# A Minibinder Against a Sigma-70 Factor

The target was the DNA-directed RNA polymerase sigma-70 factor from Actinomycetes.

Target sequence: MVSVTGEAADAELIAAVGQNEDAFALLYDRHAAQLYRYAYPRVGREAAEDVVADTFLAAFRSIDRYDTTRPDARAWLFGIATNVLARHRRTERARYRALAKSSGSEQVELEFAELVDSHVSAVAASRTLAKSLARLAARDRDVLLLVAWAELTYEQVSQTLNIPVGTVRSRLNRARRKMREMLKSNDVEVSL

Starting binder sequence: SVSDDVFNNPYYLALLVMLSDADLLLYLLEGPTSTEEDKETIKEVKKEIKILKEPGEEEEKKYQ

This is the structural model for those sequences.
């Protein structure tokens, strides 16, 4: 009997899917929160739920193509999620543009004012970050957010997007430069 | 489902947005071109992230 545990590598869970019905559920439980954390700031609650669900549906449908010599499936799952997000680009742009126009913390903020008090440096930068993200080319934004929000290495991003690691570095350098320039020119308070 | 409990908590969603902006800000400010003001901001943001992320288990307890 093939037994799987929370300690099994992702590749072991994936290899067991045809023989142990719990294996895919364990993969989901391990990664769904991270995938949601990646999608939610990009597209908002409802679309992020759809992105996570569609990611795992696509993963299940393509599970036979997973390279089981790779013990960690994060690059594969985030690659699928990024492809799913490409179907939500209008929602993503609209979210960033709306956030760039809002006055600080006011929409979400009324329910959670004490959490988003102006003492948090990231909250003070939120409008400028949203404005900057909206202005990036989609391919540069995808690389930036896979590193910053999905916490992938450059090699994992190269695998996820099927691009050379040198291309990952050049897109990332360009995205960071543009974002830093906008932060410095538009908002003296970013440092605080 | 189990995933719905975590993702439907408005408190967690607010923290997630704060953490996401903090992570991006850190990524943008760190590096060889950091100014002294950037370094102070980095230090403060890392401290805030540590408090918010430090205990996955304790974070759940804070919501009880």
């Amino acid at each position: 009997m093939v037994s799987v545990t929370g300690e099994a590598a992702d590749a072991e869970l994936i290899a067991a899917v045809g023989q142990n019905e719990d294996a895919f559920a364990l993969l989901y439980d391990r990664h769904a929160a991270q995938l949601y954390r990646y999608a939610y700031p990009r597209v908002g609650r409802e679309a992020a739920e759809d992105v996570v669900a569609d990611t795992f549906l696509a993963a299940f449908r393509s599970i036979d193509r997973y390279d089981t010599t790779r013990p960690d499936a994060r690059a594969w799952l985030f690659g699928i999620a990024t492809n799913v997000l490409a179907r939500h680009r209008r929602t993503e742009r609209a979210r960033y543009r709306a956030l760039a126009k809002s006055s600080g913390s006011e929409q979400v903020e009324l329910e959670f004012a004490e959490l988003v008090d102006s003492h948090v440096s990231a909250v003070a930068a939120s409008r400028t970050l949203a404005k900057s993200l909206a202005r990036l080319a989609a391919r540069d934004r995808d690389v930036l957010l896979l590193v910053a929000w999905a916490e992938l290495t450059y090699e994992q991003v190269s695998q996820t997007l099927n691009i050379p690691v040198g291309t990952v570095r050049s897109r990332l350098n360009r995205a960071r430069r543009k974002m830093r320039e906008m932060l410095k020119s538009n908002d003296v308070e970013v440092s605080l | 489902s189990v995933s719905d409990d975590v993702f439907n908590n408005p408190y967690y969603l607010a923290l997630l947005v704060m953490l996401s902006d903090a992570d991006l800000l850190l990524y943008l400010l760190e590096g060889p071109t950091s100014t002294e003001e950037d370094k102070e901001t980095i230090k403060e943001v890392k401290k805030e992230i540590k408090i918010l992320k430090e205990p996955g288990e304790e974070e759940e307890k804070k919501y009880q």

All structures here were computed, so every effect on binding is a prediction rather than a measurement.

## 1. D23M

Asp23, in the binder's second helix, lay close to the like-charged Glu151 of the target. D23M was far superior by the score and became the parent sequence. Methionine rested against target Trp149 and Glu151, probably both relieving charge repulsion and adding nonpolar contact.

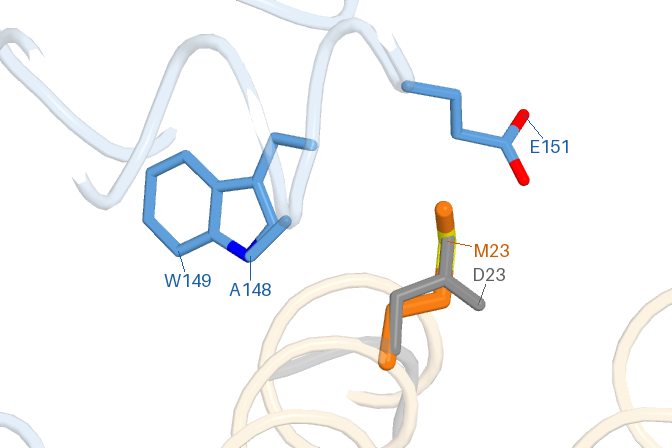
D23M beside target Ala148, Trp149 and Glu151, with the old side chain gray, the new one orange and target residues blue. Throughout, dashed lines are the polar contacts of just the one model drawn; the text goes by what most predictions agree on, which may be fewer bonds.

## 2. E44N

In the binder's third helix, Glu44 only grazed target Val116, Asp117 and Val120. E44N scored about level with the parent sequence, which was retained. Asparagine merely brushed target Ser121, suggesting that neither side chain contributed much.

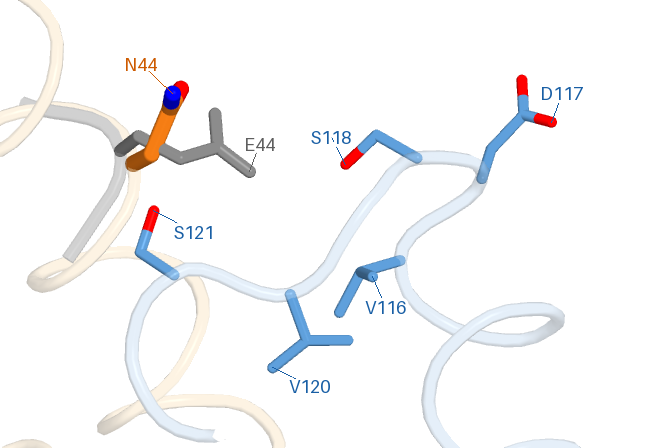
E44N near target Val116, Asp117, Val120 and Ser121.

## 3. E48D and E60D

This step shortened two glutamates in the third helix. Binder Glu48 touched target Phe112 and hydrogen-bonded to Ser121 and the Ala122 backbone, while binder Glu60 formed a salt bridge with target Arg37. The pair was inferior by the score and was dropped. Asp48 bonded to target His119 instead, and Asp60 had no lasting partner. With charge preserved, lost reach at either position was the likely cause.

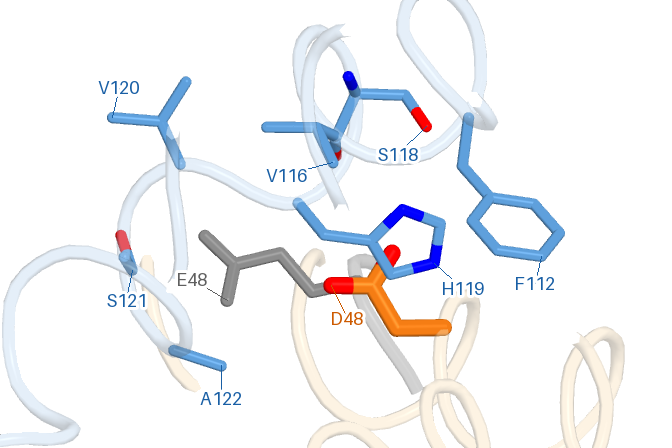
E48D with target Phe112, His119, Ser121 and Ala122.

## 4. L28Y and E60R

Leu28, late in the binder's second helix, lay against target Arg176 and Met179 and made backbone hydrogen bonds to Arg176 and Arg180. L28Y came with E60R, which reversed the charge facing target Arg37. By the score, the variant was far inferior, and it was discarded. It could not be placed reliably on the target. Crowding by tyrosine and repulsion between arginines were both plausible, but could not be separated.

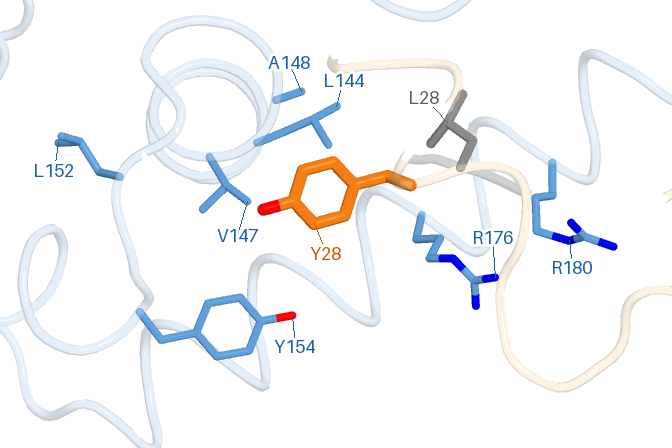
L28Y laid onto the parent's pose, near target Leu144, Tyr154, Arg176 and Arg180.

## 5. L13I and L24F

Both mutations fell in the second helix, where Leu13 touched target Tyr40 and Leu24 nestled among target Leu129, Leu133, Leu144, Trp149 and Met179. The result was far inferior by the score, and the parent sequence stood. No dependable binding pose emerged. Phenylalanine may have overfilled the hydrophobic pocket, or the beta-branched isoleucine may have suited the helix poorly.

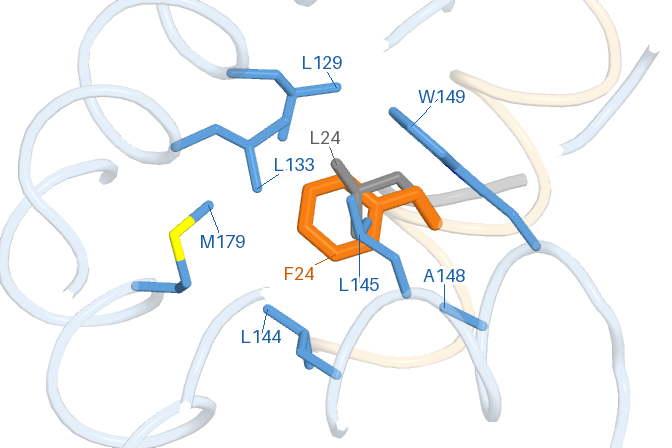
L24F among target Leu129, Leu133, Leu144, Trp149 and Met179.

## 6. Y12L and L29F

Tyr12 and Leu29 of the binder's second helix made only glancing contacts, the former with target Arg37 and the latter with Arg176 and Arg180. Mutating both proved inferior by the score, and neither change was kept. Leu12 held no steady contact, while Phe29 reached target Arg180 and Leu183. Binder Leu24 lost target Trp149, and binder Leu28 lost its backbone bond to Arg176, so the added contact may have come at the expense of established ones.

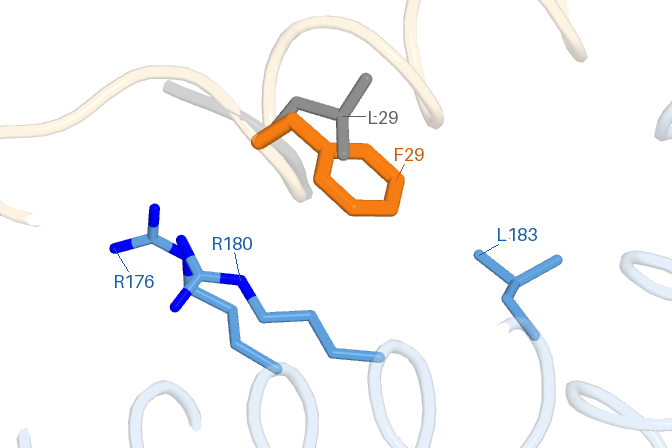
L29F beside target Arg176, Arg180 and Leu183.

## 7. S20W and Y27G

In the second helix, Ser20 sat against target Pro41 and Trp149, with a backbone hydrogen bond to the latter. Binder Tyr27 contacted target Leu144, Val147, Ala148 and Leu172 and hydrogen-bonded to Tyr154. Far inferior by the score, the double mutant was set aside. Its placement was too uncertain to assign contacts. Glycine presumably vacated a pocket and weakened the helix, while tryptophan may have crowded its neighbors.

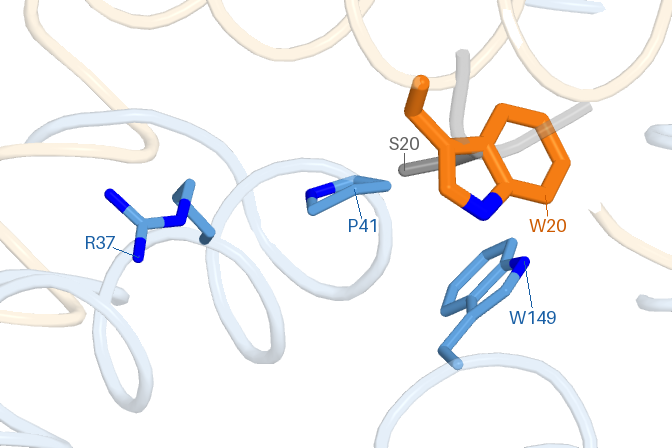
S20W laid onto the parent's pose, with target Arg37, Pro41 and Trp149.

## 8. E48Q and L52I

Glu48 and Leu52 of the binder's third helix both touched target Phe112, and Glu48 also bonded to target Ser121 and Ala122. The score was essentially unchanged by the mutations, and the parent sequence remained. Both new residues kept contact with Phe112, and Gln48 touched target Val120 and bonded to the His119 backbone. Position 48 apparently did not require a charge. Binder Glu60 also lost its bridge to target Arg37, hinting that this pairing was dispensable.

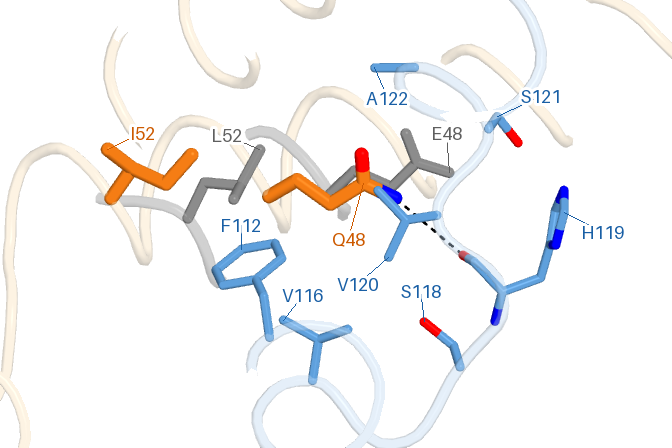
E48Q and L52I with target Phe112, His119, Val120 and Ser121.

## 9. I51W

Ile51, in the third helix, leaned on target Leu115. Tryptophan was comparable by the score and was not adopted. It kept that contact, and binder Leu15 and Met18 also reached Leu115, but Met18 and Leu52 lost target Phe112. The gains and losses may have cancelled.

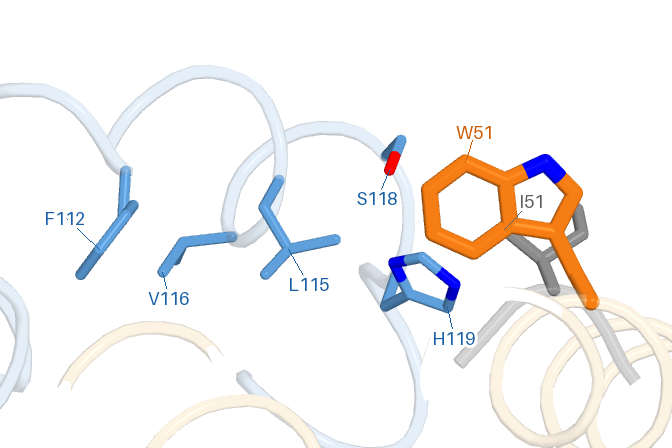
I51W near target Phe112, Leu115 and Val116.

## 10. S20W

Binder Ser20, next to target Pro41 and Trp149, was now mutated alone. S20W was inferior by the score and was not kept. Tryptophan touched both residues, but the backbone bond to Trp149 disappeared, as did the bond from binder Tyr27 to target Tyr154. A small residue probably allowed a closer approach. The milder loss than in step 7 suggested that Y27G had added harm there.

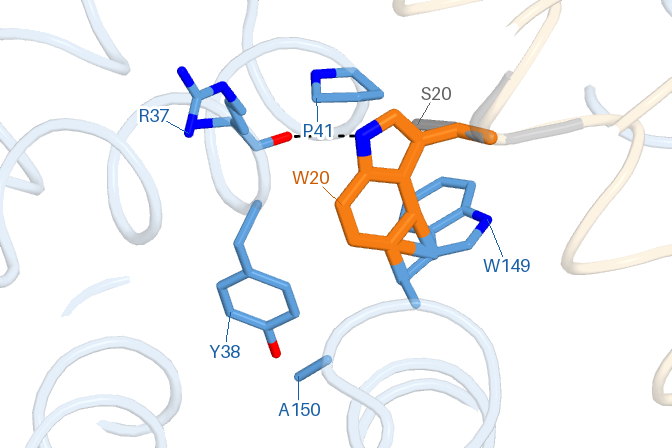
S20W with target Arg37, Tyr38, Pro41, Trp149 and Ala150.

## 11. D4M and T33D

Asp4, in the binder's first helix, had no stable partner, and Thr33, in the loop after the second helix, just brushed target Arg176. Together the mutations were superior by the score, and both entered the parent sequence. Met4 lay across target Tyr28, Ala32, Ala33 and Tyr36, while Asp33 formed salt bridges with target Arg176 and Arg180. Covering a nonpolar patch and complementing a basic one could each have helped, and their shares remained unknown.

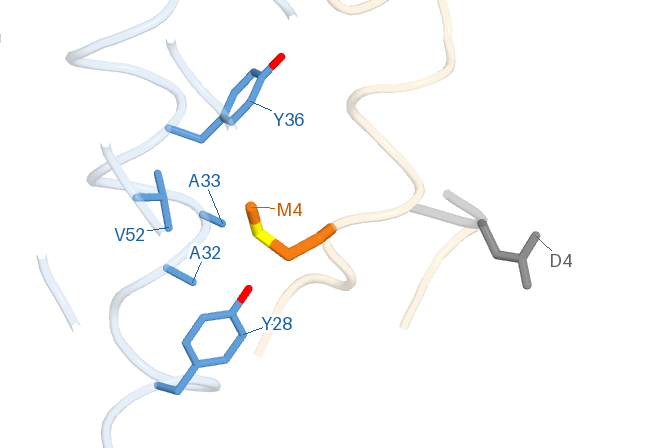
D4M with the old binder laid onto the new pose, near target Tyr28, Ala32, Ala33 and Tyr36.

## 12. P55L

Pro55, in the third helix, touched target Phe112. By the score, P55L was superior, and it was carried forward. Leucine contacted both Phe112 and target Leu115. It probably covered this hydrophobic surface better, and may have steadied the helix by supplying the backbone amide hydrogen that proline lacks.

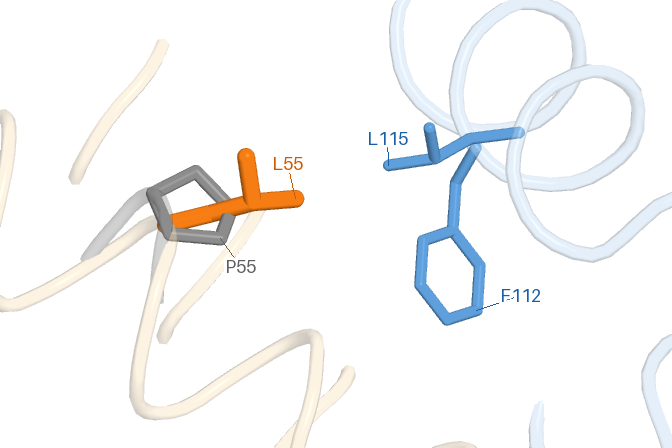
P55L beside target Phe112 and Leu115.

## 13. L52Y

One helical turn earlier, binder Leu52 also rested on target Phe112. L52Y left the score about where it was, and leucine stayed. Tyrosine kept Phe112 and added target Val116, but the extra contact brought no evident benefit.

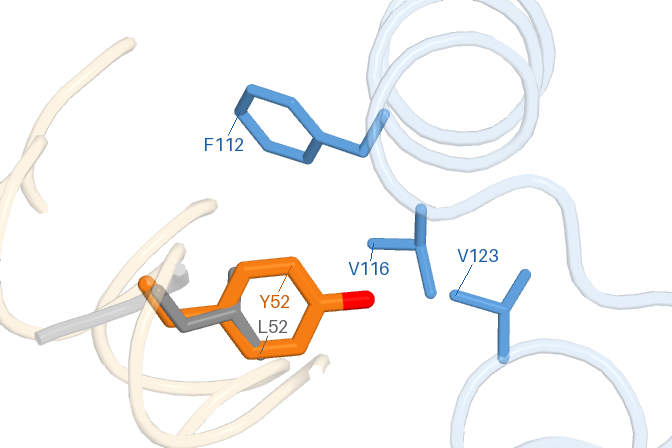
L52Y with target Phe112, Val116 and Val123.

## 14. Y27F

This mutation removed the hydroxyl of binder Tyr27, which hydrogen-bonded to target Tyr154 from a hydrophobic pocket. The variant was roughly equivalent by the score and did not replace the parent sequence. Phenylalanine lost the bond but still contacted target Leu144, Val147, Ala148 and Leu172, implying that the ring mattered more than the hydroxyl.

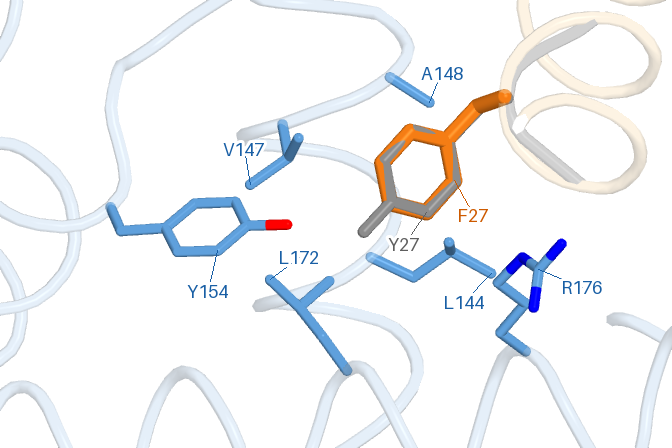
Y27F among target Leu144, Val147, Ala148, Tyr154 and Leu172.

## 15. M23F and D38L

Binder Met23 lay against target Glu151, and Asp38, in the third helix, formed salt bridges with target Arg180 and Lys184. The mutations gave a design far inferior by the score, which was dropped. Phe23 touched target Ala148 instead, Leu38 found no steady partner, and binder Asp33 lost its bridge to target Arg176. Lost charge pairing was a likely cause, although the rigid ring at position 23 could also have contributed.

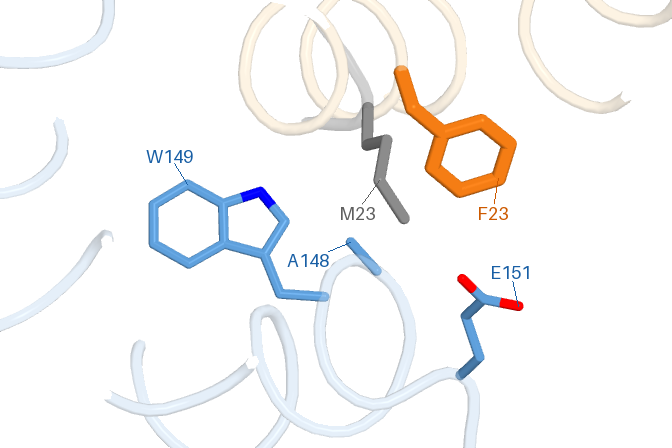
M23F near target Ala148, Trp149 and Glu151.

## 16. L52W

Binder Leu52, still on target Phe112, was exchanged for tryptophan. The score hardly moved, and the parent sequence was kept. Trp52 contacted target Leu115 and Val116 instead. Together with the isoleucine and tyrosine variants, this suggested a position tolerant of many hydrophobic shapes.

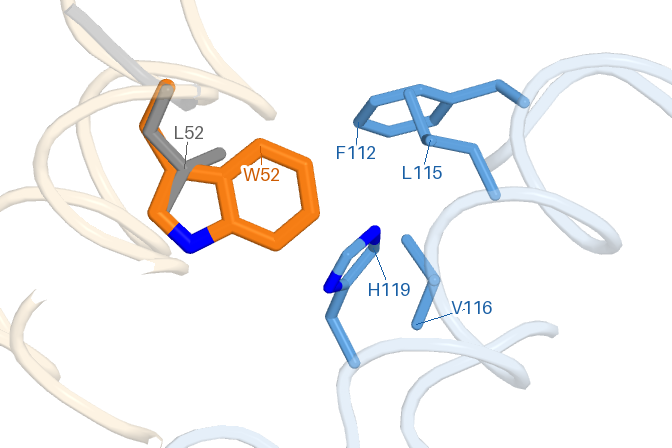
L52W with target Phe112, Leu115, Val116 and His119.

## What the predictions favor

The best design came from step 12 and carried D4M, D23M, T33D and P55L. It was far superior to the start by the score, with a confidently modeled interface.

Final binder sequence: SVSMDVFNNPYYLALLVMLSDAMLLLYLLEGPDSTEEDKETIKEVKKEIKILKELGEEEEKKYQ

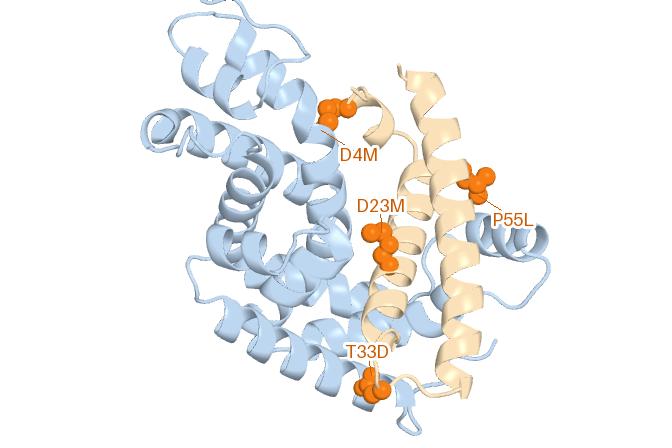
The final complex, with the target pale blue, the binder pale orange and side chains that differ from the start as orange spheres.

The predictions favor a binder centered on a closely fitting second helix. This means a small residue at position 20, methionine rather than an acid at 23 beside target Glu151, and an aromatic ring at 27. Leucines at 24 and 28 appear worth keeping, although their replacements were tested only alongside other mutations.

Around this helix, they favor nonpolar side chains at position 4, facing target Ala33 and Tyr36, and at 55, facing target Phe112 and Leu115. Acids at 33 and 38 suit the target's basic patch of Arg176, Arg180 and Lys184. Binder position 48 appears to need polar reach more than charge, while 51 and 52 accept larger rings without predicted gain. The changes to avoid are added bulk at position 20 and, less certainly, rings at 23, 24, 28 or 29, an emptied pocket at 27, and loss of the acids facing the basic patch.